Engineer: The target is a matrixin family metalloprotease from Bacteroidota: MPPEYLTFLQQSVHRFYGYPCVVKPAVPLTPNLLAASQTRYEASKILLKYNSPQNLLLITTQDIAHRKSAAVPEYGIFGLGYRPGTTCVVSTFRLQRHVSRAKMLERLEKVALHEIGHNLGLPHCTHDKHCMMQAAQGTIKQVDLEKVWFCEGCRAKLE

The starting binder is a nanobody, numbered sequentially along its chain: QVQLVESGGGSVQAGGSLRLSCAASGYRLPIIAMGWFRQAPGKEREGVAALRRYDGSTYYADSVKGRFTVSLDNAKNTVYLQMNSLKPEDTALYYCAALSAGYDDISDEGGYRYWGQGTQVTVSA

The two are predicted to dock like this:
Amino acid sequence: MPPEYLTFLQQSVHRFYGYPCVVKPAVPLTPNLLAASQTRYEASKILLKYNSPQNLLLITTQDIAHRKSAAVPEYGIFGLGYRPGTTCVVSTFRLQRHVSRAKMLERLEKVALHEIGHNLGLPHCTHDKHCMMQAAQGTIKQVDLEKVWFCEGCRAKLE
Amino acid sequence: QVQLVESGGGSVQAGGSLRLSCAASGYRLPIIAMGWFRQAPGKEREGVAALRRYDGSTYYADSVKGRFTVSLDNAKNTVYLQMNSLKPEDTALYYCAALSAGYDDISDEGGYRYWGQGTQVTVSA
Repeated sequence: MPPEYLTFLQQSVHRFYGYPCVVKPAVPLTPNLLAASQTRYEASKILLKYNSPQNLLLITTQDIAHRKSAAVPEYGIFGLGYRPGTTCVVSTFRLQRHVSRAKMLERLEKVALHEIGHNLGLPHCTHDKHCMMQAAQGTIKQVDLEKVWFCEGCRAKLE
Repeated sequence: QVQLVESGGGSVQAGGSLRLSCAASGYRLPIIAMGWFRQAPGKEREGVAALRRYDGSTYYADSVKGRFTVSLDNAKNTVYLQMNSLKPEDTALYYCAALSAGYDDISDEGGYRYWGQGTQVTVSA
């Protein structure tokens, strides 16, 4: 994990949420965390293994997936977080394709702040397409449409 | 819930100084910025000064630059406004306000969700 990604997120979370952040040593992604395809990691397994009573944002460059249902047992995602909870995970793997470092970091910030929003109890936004709490449904186009911002309705729920 | 309590207002002659303070309590998420706004009789409320906790960055209205200084005591979660070289046109009701998570522009009045009751500052010629 490039150190500048960690520093960037540390600053983003502090600026946006007011939380000072400490970077912790890396933790392993072991084979038992792989999704059924064995080609990418199951995000829910990562959360279960590393769930923390302290607020924890996990960052990986490896691809991650989510089990949606028996009919959709594995699909790629940008991040996942407990709602409510203290732990979330985000991946740069699907954010970095064919874009500048600056654009990838912009996407990473939005996805991370979104998952922390879930940890704080926020559901997906249904009112403003530019709100970071919109459901991306695995689409980068929605992430790129968003601003680093919560709409008034979502901000009110953080009280 | 969130309470902002201003103090330090009063009457002073032109050229004098006052120091306003505002203590915040009752918040669940960190306060990310605090600011001072003022309203003179017959005028709209305007931003005076603000300070962001993260990096200490500040905003000042042009009319107060060089005369007013905003500062923050992190341990007491208290913002101060040091007002020097006061002029009669500084006479106003001064409000403390707090910016919470989800909004970034510390100069934008619209982002401030919590407001104090105001403290009167009167500057006589």

How does it sit?

Analyst: Every structure and binding effect here is computed, not measured. In the binder's CDR1, Leu29 lies against target Leu158, and Pro30 against Gly18 and Tyr19. Tyr54 in CDR2 covers target Gln11, His14 and Arg15. From CDR3, Ala101 meets target Tyr17, Tyr103 and Gly111 meet Arg155, Tyr114 touches Glu159, and Arg113 forms salt bridges with Glu152 and Glu159. Each edit goes into the template, meaning the best design so far.

Engineer: Does binding survive p.Asp104Leu intact?

Analyst: Yes, and it is predicted to improve. Asp104 in CDR3 has no lasting contact, whereas leucine nestles against target Arg15, Phe16 and Val148, probably burying a nonpolar patch that suits a carboxylate poorly. This becomes the template.

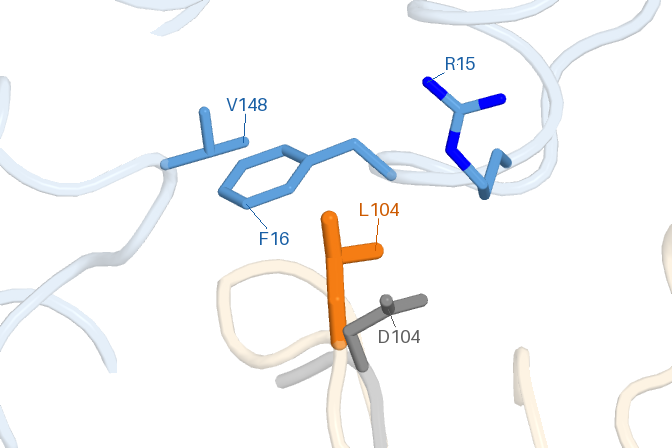
p.Asp104Leu, with the old side chain gray, the new one orange, and target Arg15, Phe16 and Val148 blue. Dashes in these pictures mark polar contacts in a single prediction; the discussion ignores those that don't recur across predictions.

Engineer: True or false: relative to the template, p.Gly102Phe would favor binding.

Analyst: False; it is predicted to disfavor binding strongly. In the template, Gly102 in CDR3 makes a backbone-to-backbone hydrogen bond with target Phe150. With phenylalanine, no reliable pose emerges. Such a close approach may leave no room for a ring.

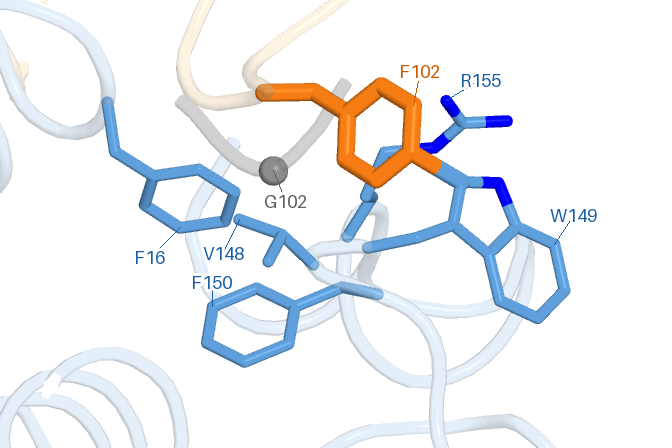
p.Gly102Phe with target Phe16, Val148, Trp149, Phe150 and Arg155.

Engineer: Is p.Leu99Met a neutral change for binding?

Analyst: No, it's predicted to be beneficial, and it joins the template. Neither residue at this CDR3 position holds a contact with the target, so the contacts don't explain the gain.

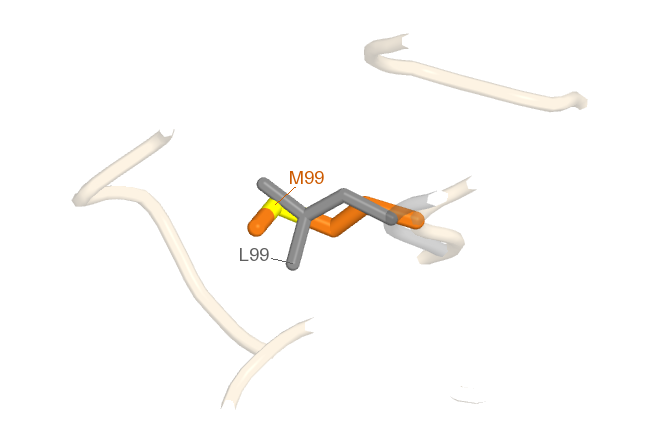
p.Leu99Met, with no target residue close enough to draw.

Engineer: Does binding survive p.Gly102Tyr?

Analyst: No, predicted binding weakens greatly. The model cannot place this binder with confidence. As with phenylalanine, I suspect the ring crowds the spot where glycine bonds to target Phe150.

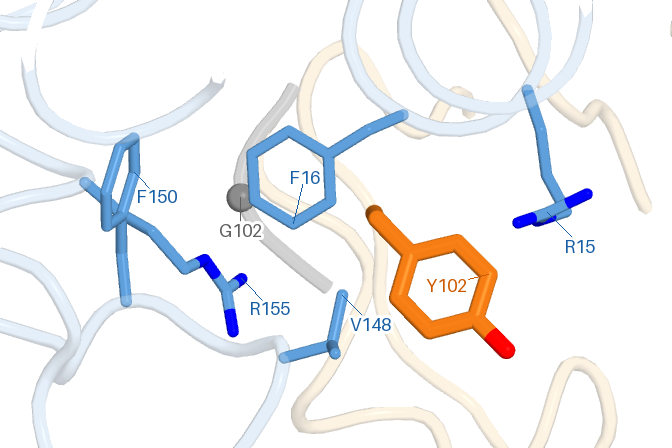
p.Gly102Tyr with target Arg15, Phe16, Val148, Phe150 and Arg155.

Engineer: True or false: p.Tyr103Ile/p.Tyr114Ser would favor binding.

Analyst: False; predicted binding is about the same, so the template stays. Isoleucine rests on target Trp149 and Arg155 just as Tyr103 does, and serine gives up only Tyr114's glancing touch on target Glu159. Neither CDR3 ring seems essential.

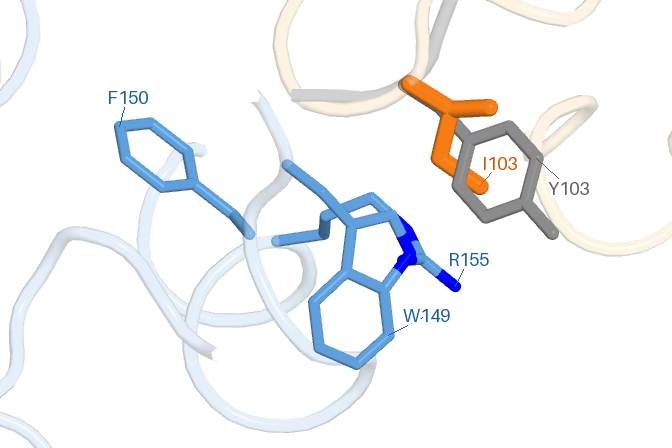
p.Tyr103Ile with target Trp149, Phe150 and Arg155.

Engineer: Is p.Arg53Lys/p.Gly110Lys neutral?

Analyst: No, the pair is predicted to help, and both enter the template. Position 53 in CDR2 has no stable target contact either way. Position 110 in CDR3 hydrogen-bonds to target Arg155 through its backbone before and after. The contacts show no reason for the gain, and neither edit can be credited alone.

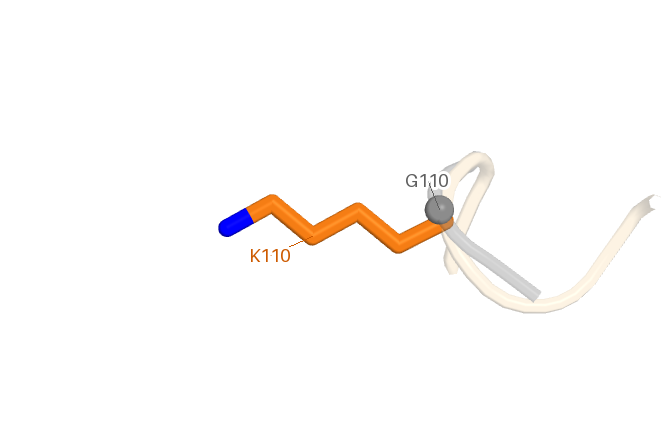
p.Gly110Lys, with no target residue near enough to show.

Engineer: Does binding come through p.Pro30Ser intact?

Analyst: No, it is predicted to weaken sharply. Serine keeps target Gly18 but loses Tyr19, and the binder's Ile32 comes off target Phe16. New hydrogen bonds from binder Ser100 and Ala101 to target Arg155 don't compensate. Proline probably supplies both a nonpolar face and a firm CDR1 shape.

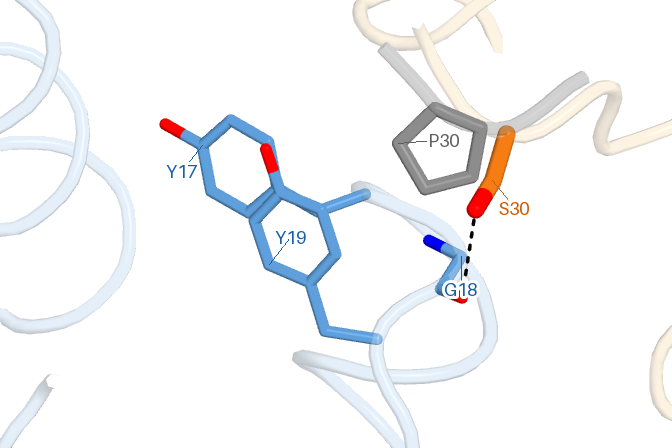
p.Pro30Ser with target Tyr17, Gly18 and Tyr19.

Engineer: True or false: p.Gly102Glu would favor binding.

Analyst: False; the prediction is much worse. Glutamate gains a salt bridge with target Arg155, but its backbone bonds to Phe16 instead of Phe150. Binder Ala101 leaves target Tyr17, and binder Tyr103 trades Trp149 and Arg155 for Val148. Like the rings, this side chain apparently cannot fit where glycine does, and the new contacts don't repay the shift.

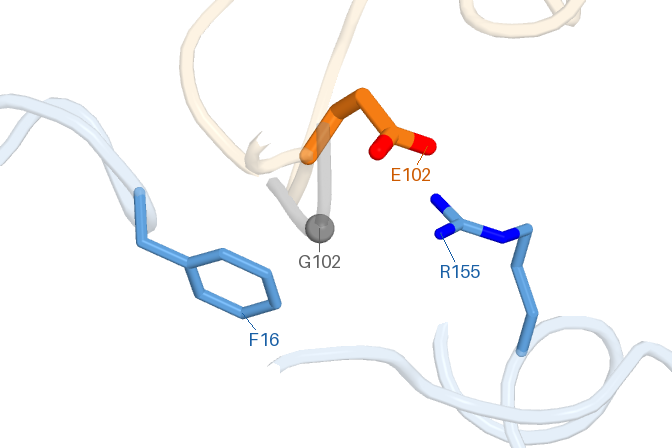
p.Gly102Glu with target Phe16 and Arg155, the old binder laid onto the new pose.

Engineer: Is p.Tyr103Glu neutral?

Analyst: Yes, roughly neutral in the prediction, and it isn't kept. Tyrosine's packing on target Trp149 and Arg155 gives way to a hydrogen bond with Trp149. Binder Ala101 gains target Phe16 and binder Gly102 bonds to Arg155, while binder Arg28 loses its bond to target Glu159's backbone. These exchanges may cancel out.

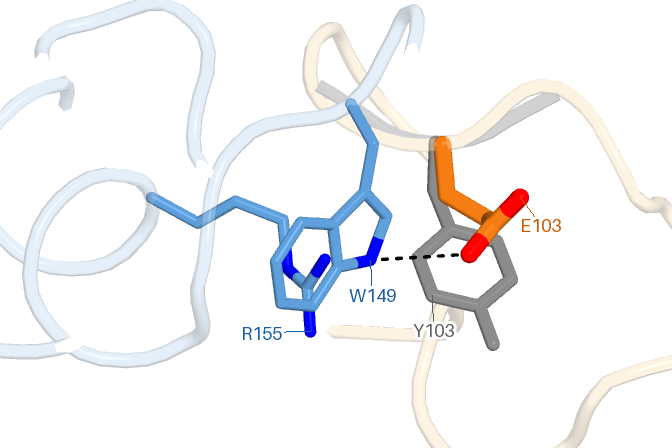
p.Tyr103Glu with target Trp149 and Arg155.

Engineer: Does binding survive p.Tyr103Asp/p.Tyr114His intact?

Analyst: No, modelled binding weakens. Aspartate leaves target Trp149 and Arg155 for a salt bridge with Arg15. Histidine lies against target Glu159, and binder Arg28 again loses its bond there. Tyrosine, isoleucine and glutamate all reach Trp149, so losing it may matter, but neither edit is isolated.

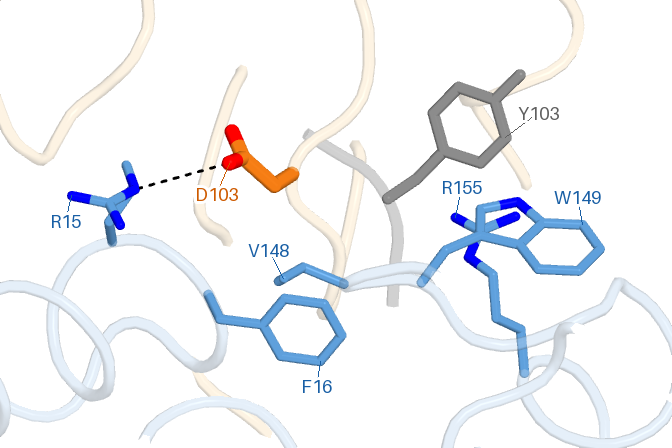
p.Tyr103Asp with target Arg15, Phe16, Val148, Trp149 and Arg155.

Engineer: True or false: p.Leu104Tyr would favor binding.

Analyst: False; it is expected to disfavor binding. Tyrosine meets target Trp149 in place of leucine's Arg15, Phe16 and Val148, and binder Ile32 loses Phe16 too. The patch seems to suit a compact nonpolar side chain better than a long ring.

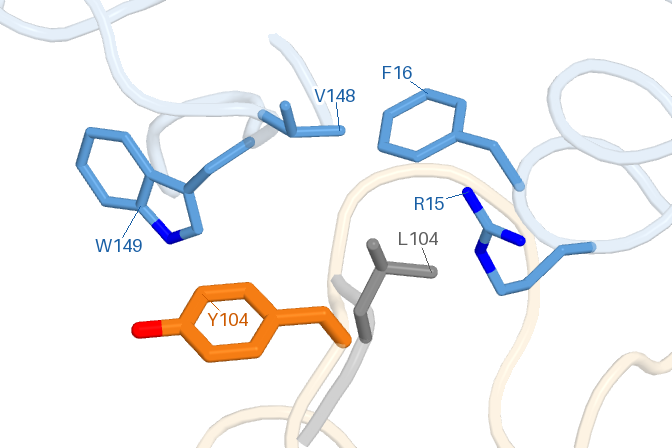
p.Leu104Tyr with target Arg15, Phe16, Val148 and Trp149.

Engineer: Is p.Arg113Leu neutral?

Analyst: No, it's predicted to be detrimental. In the template, Arg113 in CDR3 rests on target Ala156 and pairs with Glu159. Leucine only grazes Arg155 and Glu159, presumably lacking the reach and charge this site favors.

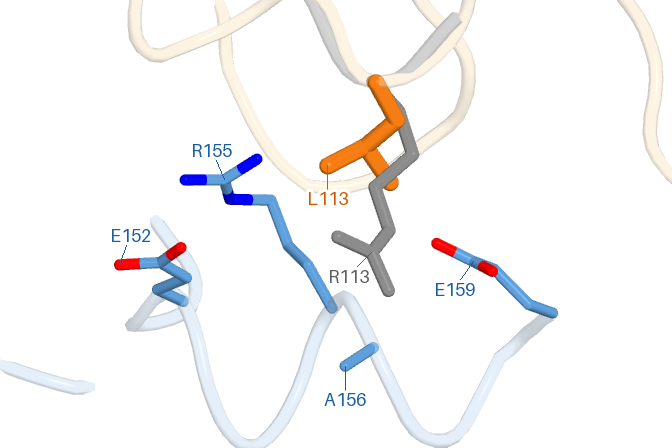
p.Arg113Leu with target Glu152, Arg155, Ala156 and Glu159.

Engineer: Does binding hold up under p.Tyr54Gln?

Analyst: No, it weakens in the prediction. Glutamine keeps target His14 and Arg15 but loses Gln11. Tyrosine's broad ring likely covers more of that helix.

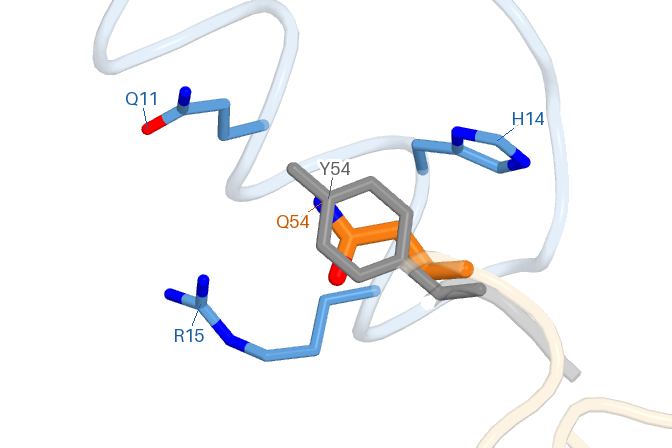
p.Tyr54Gln with target Gln11, His14 and Arg15.

Engineer: True or false: p.Tyr114Asn would favor binding.

Analyst: False; computed binding hardly changes, and the template stands. Both residues merely brush target Glu159. Binder Arg113 gains contact with target Arg155, while binder Arg28 loses its bond to Glu159. Position 114 looks peripheral.

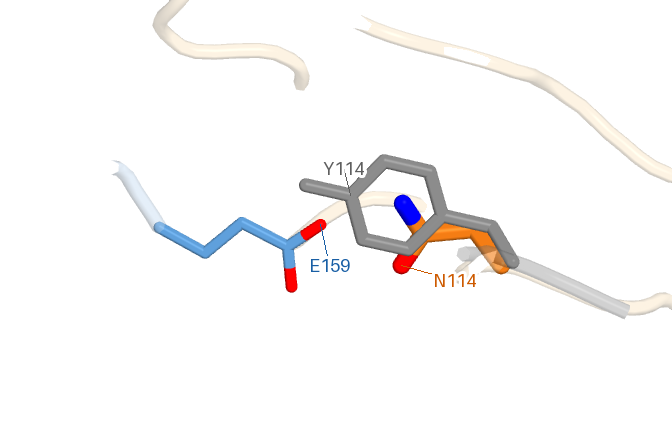
p.Tyr114Asn with target Glu159.

Engineer: Is p.Tyr54Phe/p.Arg113Glu neutral?

Analyst: No, it's predicted to be highly detrimental, and no trustworthy pose remains. Phenylalanine removes the hydroxyl from the ring on target Gln11, His14 and Arg15. Glutamate puts a negative charge where arginine pairs with target Glu159. Repulsion is plausible, but the two effects can't be separated.

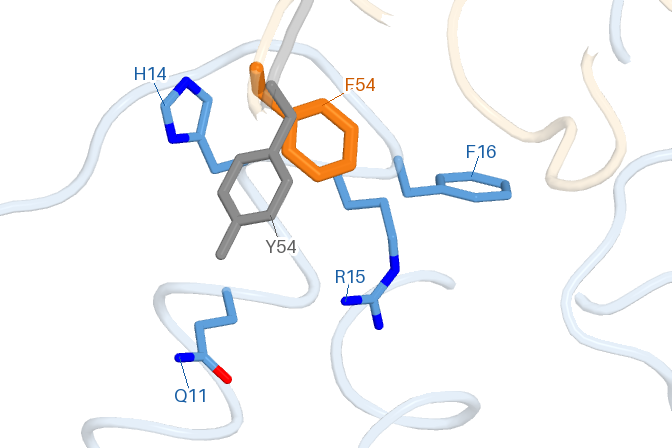
p.Tyr54Phe with target Gln11, His14, Arg15 and Phe16, the variant laid onto the template's pose.

Engineer: Does binding survive p.Arg52Gln/p.Tyr114Asn intact?

Analyst: Yes, it is predicted to stay about level, so the template is unchanged. Position 52 in CDR2 only skims target Arg15 with either residue, and the other contacts match those of p.Tyr114Asn alone. Arg52's charge appears to matter little.

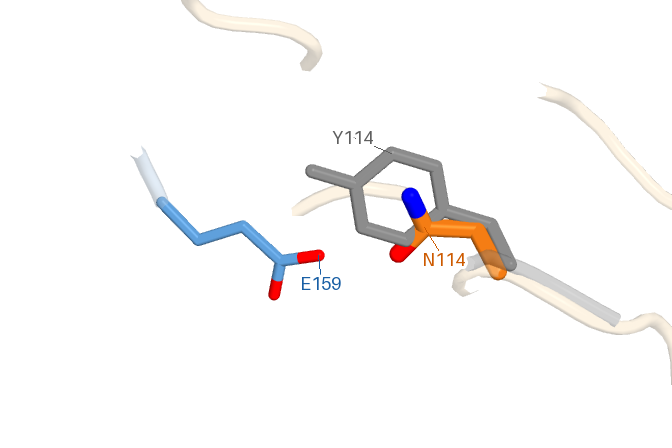
p.Tyr114Asn from this pair, with target Glu159.

Engineer: Which design is best overall?

Analyst: The one carrying p.Arg53Lys/p.Leu99Met/p.Asp104Leu/p.Gly110Lys, which has a confidently modelled interface and far better predicted binding than the start: QVQLVESGGGSVQAGGSLRLSCAASGYRLPIIAMGWFRQAPGKEREGVAALRKYDGSTYYADSVKGRFTVSLDNAKNTVYLQMNSLKPEDTALYYCAAMSAGYLDISDEKGYRYWGQGTQVTVSA

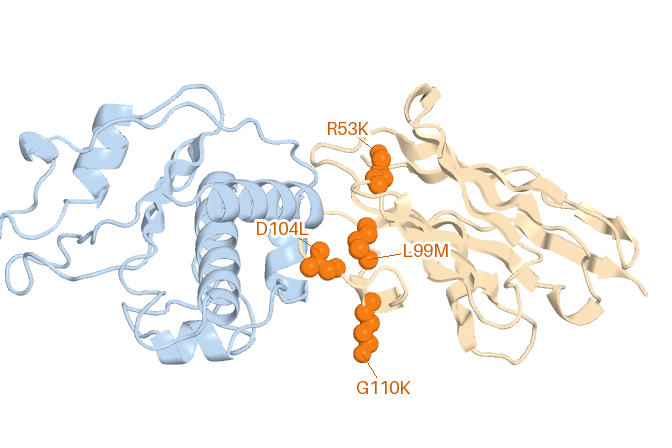
The final complex, target pale blue and binder pale orange, with side chains that differ from the start as orange spheres.

Engineer: What does this target want from a binder?

Analyst: The predictions favor a compact nonpolar residue, leucine, at binder position 104 against target Arg15, Phe16 and Val148, and glycine at 102 for the backbone bond to Phe150. They favor proline at 30 on target Gly18 and Tyr19, tyrosine at 54 across Gln11, His14 and Arg15, and a long, positive arginine at 113 beside Glu159. Met99 and the Lys53/Lys110 pair help for reasons the contacts don't show.

Binder positions 52 and 114 look tolerant, as does 103 when it still reaches target Trp149. The predictions argue against large side chains at 102, serine at 30, glutamine at 54, aspartate or tyrosine at 104, and losing the positive charge at 113. They also discourage trading established packing for a new salt bridge or hydrogen bond.